Substitutions in a nanobody designed against a DUF2237 domain-containing protein

The target was a DUF2237 domain-containing protein from Alphaproteobacteria.

Target sequence: MPTDREDDSRPGRAPSRNVLGGKLSPCSTDPVTGFFRDGCCNTGPMDTGSHTVCAVMTAEFLAHSKYLGNDLSTPRPEFRFPGLKPGDRWCLCAARFLQAHEEGVAPQLLLGATHERALDIVPLEVLRAYAMEDPEPERR

Starting nanobody, numbered sequentially along the chain: EVQLVESGGGQVETGGSLRLSCQASGSISSIRSMAWFRQRPGKEREFVATIQFEFDIITYGSSVKGRFTISRDNAKSTVYLQMNSLKPEDTAVYYCYAQLVGSESWGQGTQVTVSS

Backbone model:
Amino acid sequence: MPTDREDDSRPGRAPSRNVLGGKLSPCSTDPVTGFFRDGCCNTGPMDTGSHTVCAVMTAEFLAHSKYLGNDLSTPRPEFRFPGLKPGDRWCLCAARFLQAHEEGVAPQLLLGATHERALDIVPLEVLRAYAMEDPEPERR
Amino acid sequence: EVQLVESGGGQVETGGSLRLSCQASGSISSIRSMAWFRQRPGKEREFVATIQFEFDIITYGSSVKGRFTISRDNAKSTVYLQMNSLKPEDTAVYYCYAQLVGSESWGQGTQVTVSS
């Protein structure tokens, strides 16, 4: 049943915020990323992995992940995972990003597209150290 | 736009040592980390060692840990790979890699051959 509210957003729903306190920008629609596969690093209680960090893949991160047995380059269609290559943007689990940082192989990231809940796991100073300029988000 | 040039490769007997150098030029202030990769005959390129500049974090691949040491010259944008206790399975082309803000760069590689 539609609510009795007018044709506006539901009362009490705030737009998702990034780690800088601004509105969460899209991460990627090619490949389509996000826990909800909506192109944004949105999260919720069901997202136990906290897929909140909009990471920009690097050859170093991908090679190290493969070495550790976490092959991010091979498609896994059953998980709607297309396989990643350097330059692709992806909503990475915050704990995986922190682990990569602790091993000196963290990918780059876009702060404007990184959900504020990433701060529950990764300190802002660490996130800033891997930030790159956030290009104009995809339109539409 | 960073150019990377490796040097120091060559032939050495098992148990020997070599020191590789990678000199970066161009926009070197944008480098966030430098690393070594290698490609063994018939294998894919694999991670060897990295040094992350801001936090001074160093990580090694398990097959080289304890035998190889990565280091950096503060003044000269040069990264070294000291390779000790070399084994025939270390025979490979060794590539220097740099992660820059927004991009990555690779060297052309230097051959290391470890004879029995």

Every structure and binding outcome below was computed, and none was measured.

The first mutant combined Arg32Trp in CDR1 with Tyr97Val in CDR3, and computed binding went down sharply. In the starting design, Arg32 had hydrogen-bonded to the backbone of target Tyr130 and Ala131 and leaned on Tyr130, while Tyr97 rested against target Glu60. The mutant could not be placed reliably on the target. Tryptophan lacks arginine's flexible reach and valine is much shorter than tyrosine, so either could have been responsible.

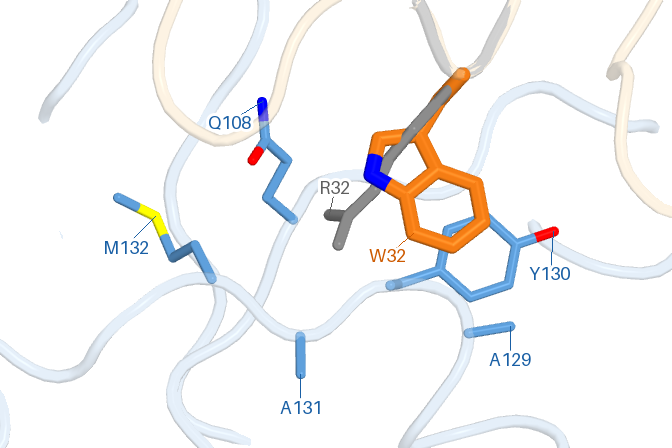
Arg32Trp overlaid on the parent's pose near target Tyr130 and Ala131, with the old side chain in gray, the new one in orange and target residues in blue. Only one of the repeated predictions is pictured each time, with dashes for its possible hydrogen bonds; only those that persist from model to model count as bonds in the text.

Gln99Asn with Val101Arg, both in CDR3, came out ahead in the prediction. Gln99 had touched target Thr58 and Gln108 and hydrogen-bonded to Glu60 and the Ala106 backbone. The shorter Asn99 traded all that for a hydrogen bond to Gln108. Arg101 lay against target Met132 as valine had, and binder Thr59 lost its packing against target Glu103. These contacts did not readily explain the gain, though a positive charge may have suited the nearby target Glu133 and Asp134. This mutant became the parent sequence.

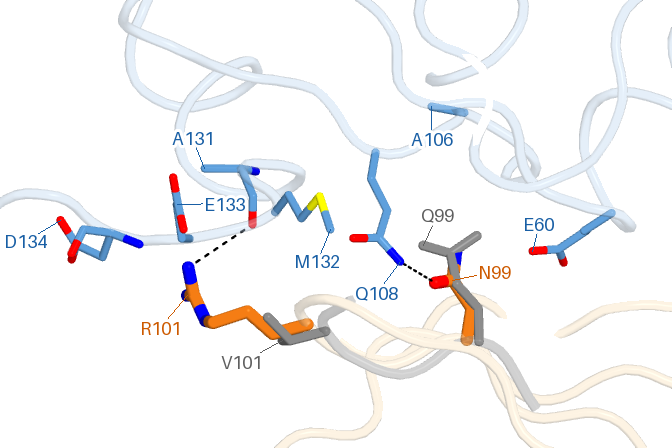
Gln99Asn and Val101Arg with target Glu60, Ala106, Gln108 and Met132.

Gln52Asn in CDR2 plus Ser103Gly in CDR3 was predicted to be strongly deleterious. Gln52 had sat against target Gly104, and the Ser103 backbone had hydrogen-bonded to target Gln108. No dependable complex emerged. Glycine can make the same backbone bond but may have loosened the loop, although the pair could not separate that from the shortening at position 52.

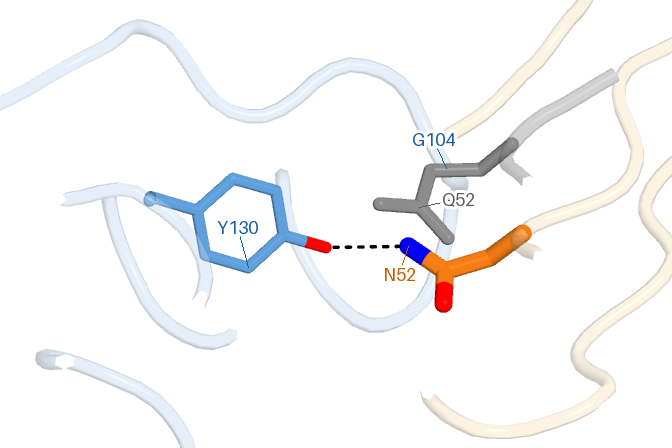
Gln52Asn beside target Gly104 and Tyr130.

With Arg101Pro and Glu104Asp in CDR3, the nanobody underperformed badly in silico. In the parent sequence, Arg101 covered target Met132, and Glu104 touched target Thr58 while hydrogen-bonding to the Ala59 backbone. The mutant's position was uncertain. Proline restricts the backbone, and aspartate may have been too short to reach Ala59.

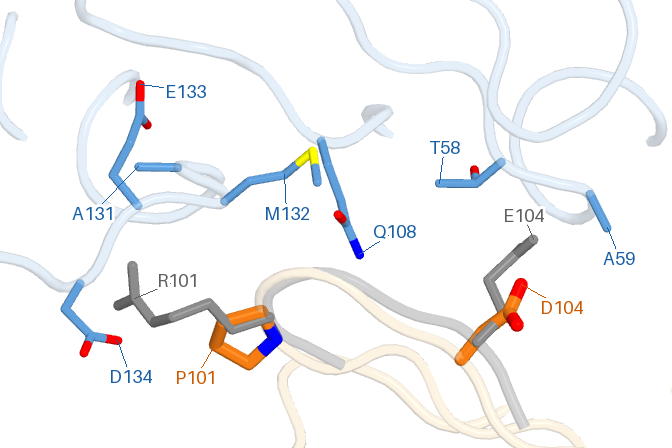
Arg101Pro and Glu104Asp with target Thr58, Ala59 and Met132.

Ser33Lys in CDR1 and Leu100Thr in CDR3 together came out far behind in the prediction. Ser33 had hydrogen-bonded to target Glu60. Lys33 formed a salt bridge with it and also bonded to the backbone of target Gly104 and Ala106, while binder Thr50 gained contact with Gly104. However, Thr100 only grazed target Gln108, losing the backbone hydrogen bond Leu100 had made. Binder Phe37, Gln52 and Phe55 also came away from target Ala63, Gly104 and Tyr130, respectively. The long lysine may have pushed the surfaces out of register, so an attractive salt bridge needs to be judged alongside the rest of the interface.

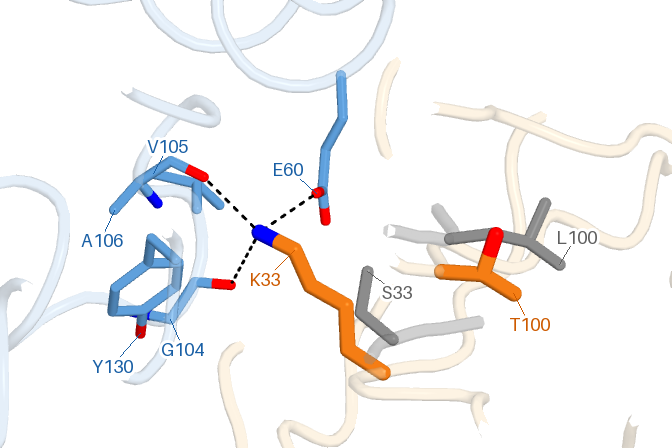
Ser33Lys and Leu100Thr with target Glu60, Gly104, Ala106 and Tyr130.

Ala35His in CDR1, paired with Gly102Tyr in CDR3, sent computed binding steeply down. Ala35 had just brushed target Glu60, and the Gly102 backbone had hydrogen-bonded to target Gln108. The model found no convincing arrangement for the mutant. Both substitutions put rings where there had been little side chain, which may have crowded either site.

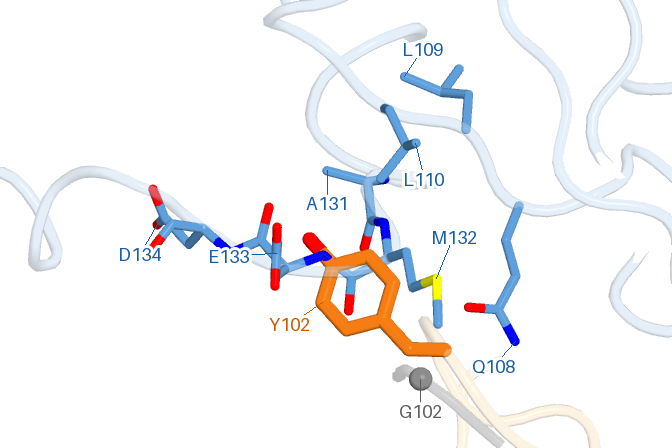
Gly102Tyr overlaid on the parent's pose near target Gln108, Met132 and Asp134.

The CDR3 pair Asn99Ser and Glu104Phe was predicted to be highly deleterious. Its binding mode was unresolved, but serine may have fallen short of target Gln108, which Asn99 had reached. Phenylalanine has no polar group to replace Glu104's hydrogen bond to the target Ala59 backbone.

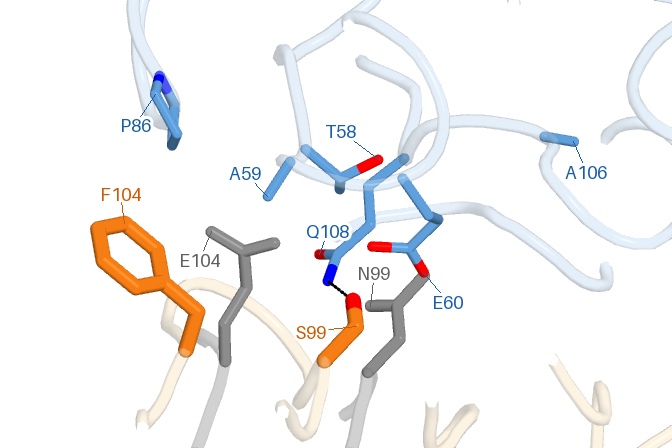
Asn99Ser and Glu104Phe with target Thr58, Ala59 and Gln108.

Asn99Arg, Arg101Val and Ser103Gly, all in CDR3, underperformed by a wide margin in silico. Asn99 and the Ser103 backbone had both bonded to target Gln108, and Arg101 had lain on target Met132. No trustworthy structure showed what replaced them. Valine at 101 had been compatible with the starting complex, so suspicion fell more on the bulky Arg99 or the flexible Gly103.

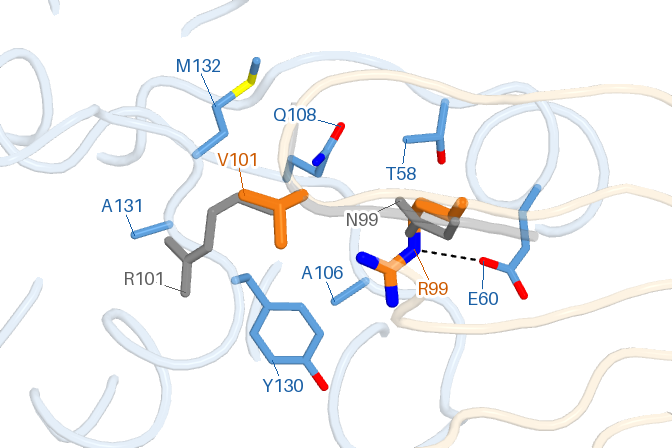
Asn99Arg and Arg101Val with target Glu60, Gln108 and Met132.

For Ser33Thr in CDR1 with Glu54Asp in CDR2, computed binding went down. Thr33 lost serine's hydrogen bond to target Glu60 and only skimmed Glu60 and Gly104. Asp54 remained as marginal against target Ala129 as glutamate had been, and binder Ser103 lost its backbone bond to target Gln108. The contacts pointed more toward position 33, where an extra methyl group may have turned the hydroxyl away.

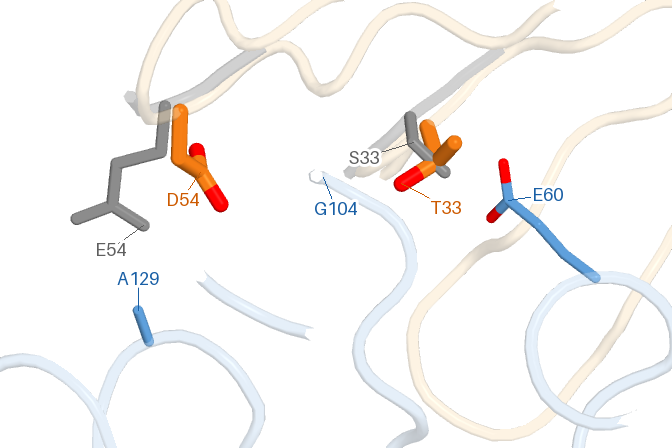
Ser33Thr and Glu54Asp with target Glu60, Gly104 and Ala129.

Gln52Thr in CDR2, with Tyr97Lys and Gly102Asp in CDR3, finished far behind the parent sequence in the prediction. The original residues had contacted target Gly104, Glu60 and Gln108, respectively, and the mutant had no well-defined placement. Lysine offered a charge partner for Glu60 but gave up the flat ring, while Asp102 may have been repelled by target Glu133 and Asp134.

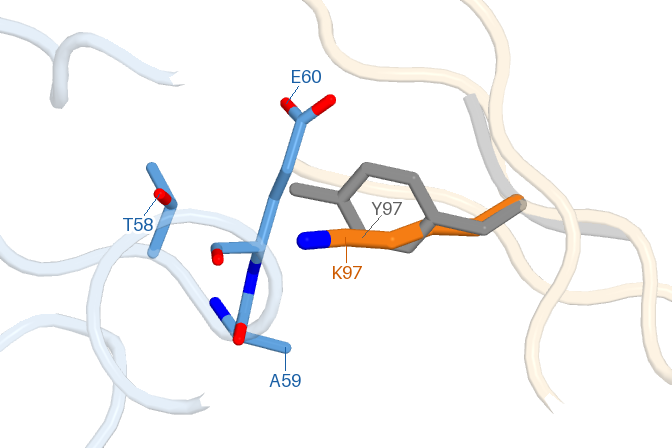
Tyr97Lys overlaid on the parent's pose near target Thr58, Ala59 and Glu60.

Gln52Ile and Glu54Phe in CDR2 brought a large fall in computed binding. Gln52 had rested on target Gly104, and Glu54 had scarcely reached target Ala129. The modelled complex was too uncertain to interpret. A branched, nonpolar residue at 52 may have fitted poorly against exposed target backbone, or the ring at 54 may have been too large.

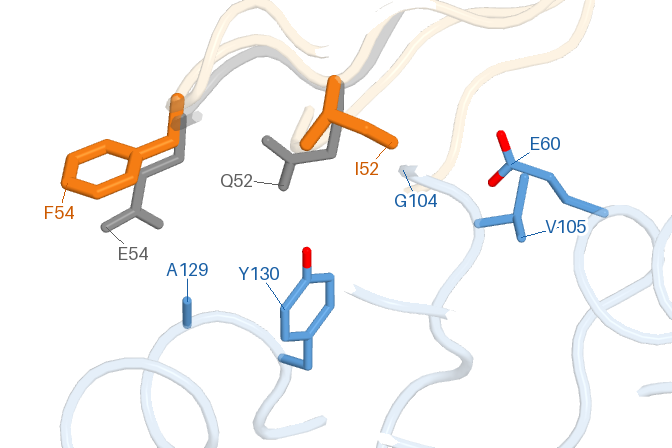
Gln52Ile and Glu54Phe overlaid on the parent's pose near target Gly104, Ala129 and Tyr130.

Another CDR2 mutant, Phe55Asp with Thr59Val, was predicted to be severely deleterious. Phe55 had nestled against target His101, Ala129 and Tyr130, and Thr59 had hydrogen-bonded to the target Glu103 backbone. The mutant did not settle into a credible position. Aspartate put a charge on a largely nonpolar patch, and valine kept threonine's shape without its hydroxyl, so both were plausible causes.

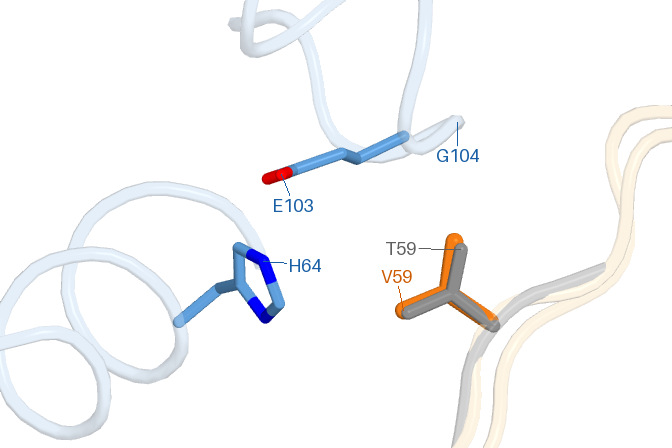
Thr59Val overlaid on the parent's pose near target His64, Glu103 and Gly104.

Thr50Val in CDR2 plus Glu104Tyr in CDR3 underperformed heavily in silico, and its placement was again unreliable. Valine could not keep Thr50's hydrogen bond to target Glu60, which may have left that carboxylate short of partners. Tyrosine may also have been too bulky for Glu104's site beside target Thr58 and Ala59.

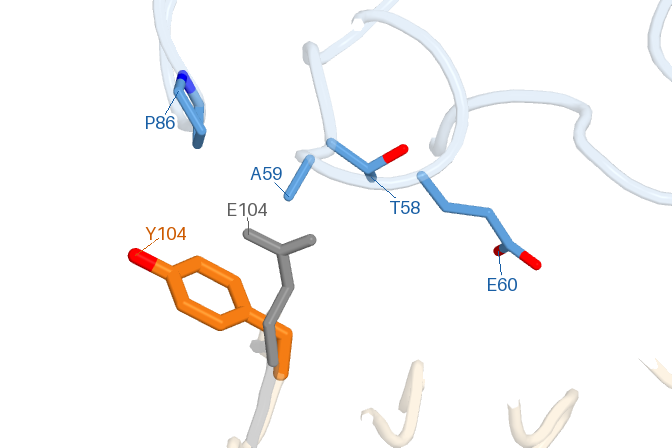
Glu104Tyr overlaid on the parent's pose near target Thr58, Ala59 and Pro86.

Tyr97Ser and Glu104Ile in CDR3 came out a long way behind in the prediction. Serine removed the ring that had lain against target Glu60, and isoleucine removed the polar group that had bonded to the target Ala59 backbone. No clear complex was obtained. Every mutant altering either position had fared poorly, though always with another substitution present.

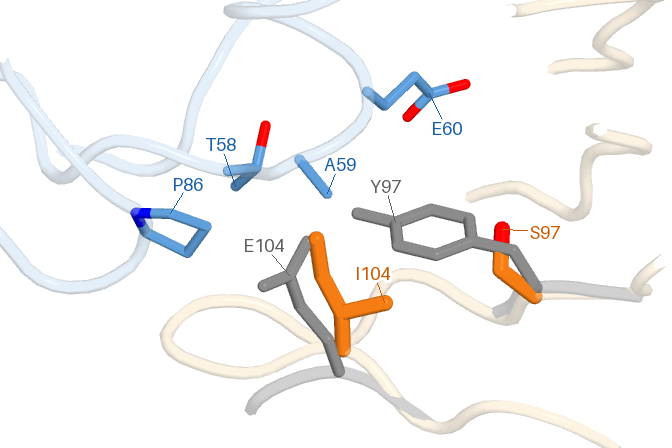
Tyr97Ser and Glu104Ile overlaid on the parent's pose near target Thr58, Ala59 and Glu60.

Computed binding for Phe55Ser in CDR2 with Ser103Phe in CDR3 went far down, with no reliable placement. Serine was probably too small to cover target His101, Ala129 and Tyr130 as Phe55 had. The new ring at 103 could also have disturbed the loop where its backbone met target Gln108.

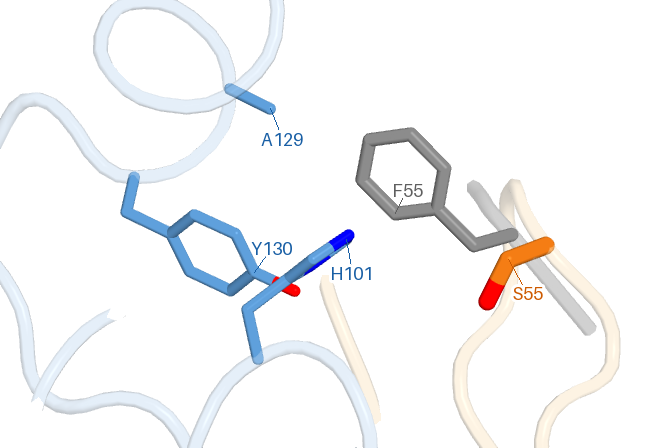
Phe55Ser overlaid on the parent's pose near target His101, Ala129 and Tyr130.

Gln52Asn and Glu54Ile in CDR2, with Gly102Arg in CDR3, were predicted to be beneficial. Asn52 kept glutamine's contact with target Gly104 and added hydrogen bonds to the Gly104 backbone and Tyr130. Ile54 settled against target Ala129 and Tyr130, a surface that glutamate had hardly engaged. Arg102 exchanged glycine's backbone bond to target Gln108 for contact with Met132, a hydrogen bond to its backbone and a salt bridge with Asp134. Binder Ser103 also lost its bond to Gln108.

Each substitution added contacts, so none could be given sole credit. Gln52Asn had earlier fared poorly alongside Ser103Gly, which suggested that the glycine had been the problem or that Asn52 needed its new companions. This mutant became the parent sequence.

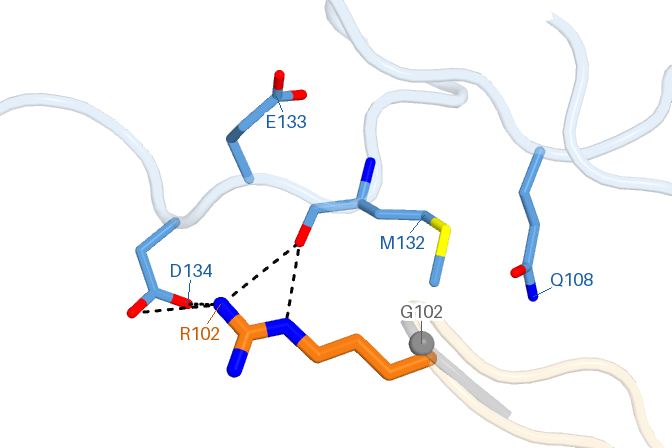
Gly102Arg with target Gln108, Met132, Glu133 and Asp134.

That mutant was the best design overall, carrying Gln52Asn, Glu54Ile, Gln99Asn, Val101Arg and Gly102Arg. Its predicted binding was far better than that of the starting nanobody, although confidence in the modelled interface was only moderate.

Final sequence: EVQLVESGGGQVETGGSLRLSCQASGSISSIRSMAWFRQRPGKEREFVATINFIFDIITYGSSVKGRFTISRDNAKSTVYLQMNSLKPEDTAVYYCYANLRRSESWGQGTQVTVSS

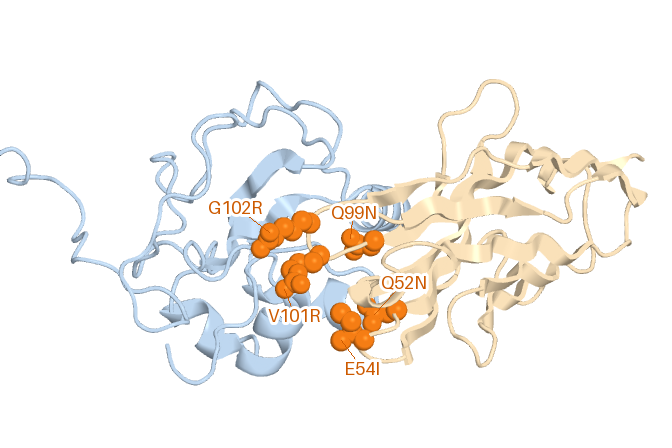
The final complex, with the target in pale blue, the nanobody in pale orange and side chains that differ from the start as orange spheres.

Around target Glu60, the predictions favored small hydroxyl side chains, binder Ser33 and Thr50, with the rings of Phe37 and Tyr97 alongside. On the target's Ala129 and Tyr130 patch they favored the nonpolar Ile54 and Phe55, flanked by hydrogen bonds from Arg32 and Asn52. Target Gln108 was held by Asn99 and the CDR3 backbone, while Arg101 and Arg102 both covered target Met132 and formed salt bridges with Asp134. At the edges, binder Glu44 paired with target Lys66, binder Thr59 bonded to the target Glu103 backbone, and binder Glu104 bonded to the target Ala59 backbone.

The predictions disfavored mutants that enlarged binder positions 33 or 35, removed the rings at 55 or 97, stripped the hydroxyls from 50 or 59, replaced Glu104, or put proline at 101, aspartate at 102 or glycine at 103. Since substitutions always came in groups, these are cautions about combinations, with no single residue proven responsible.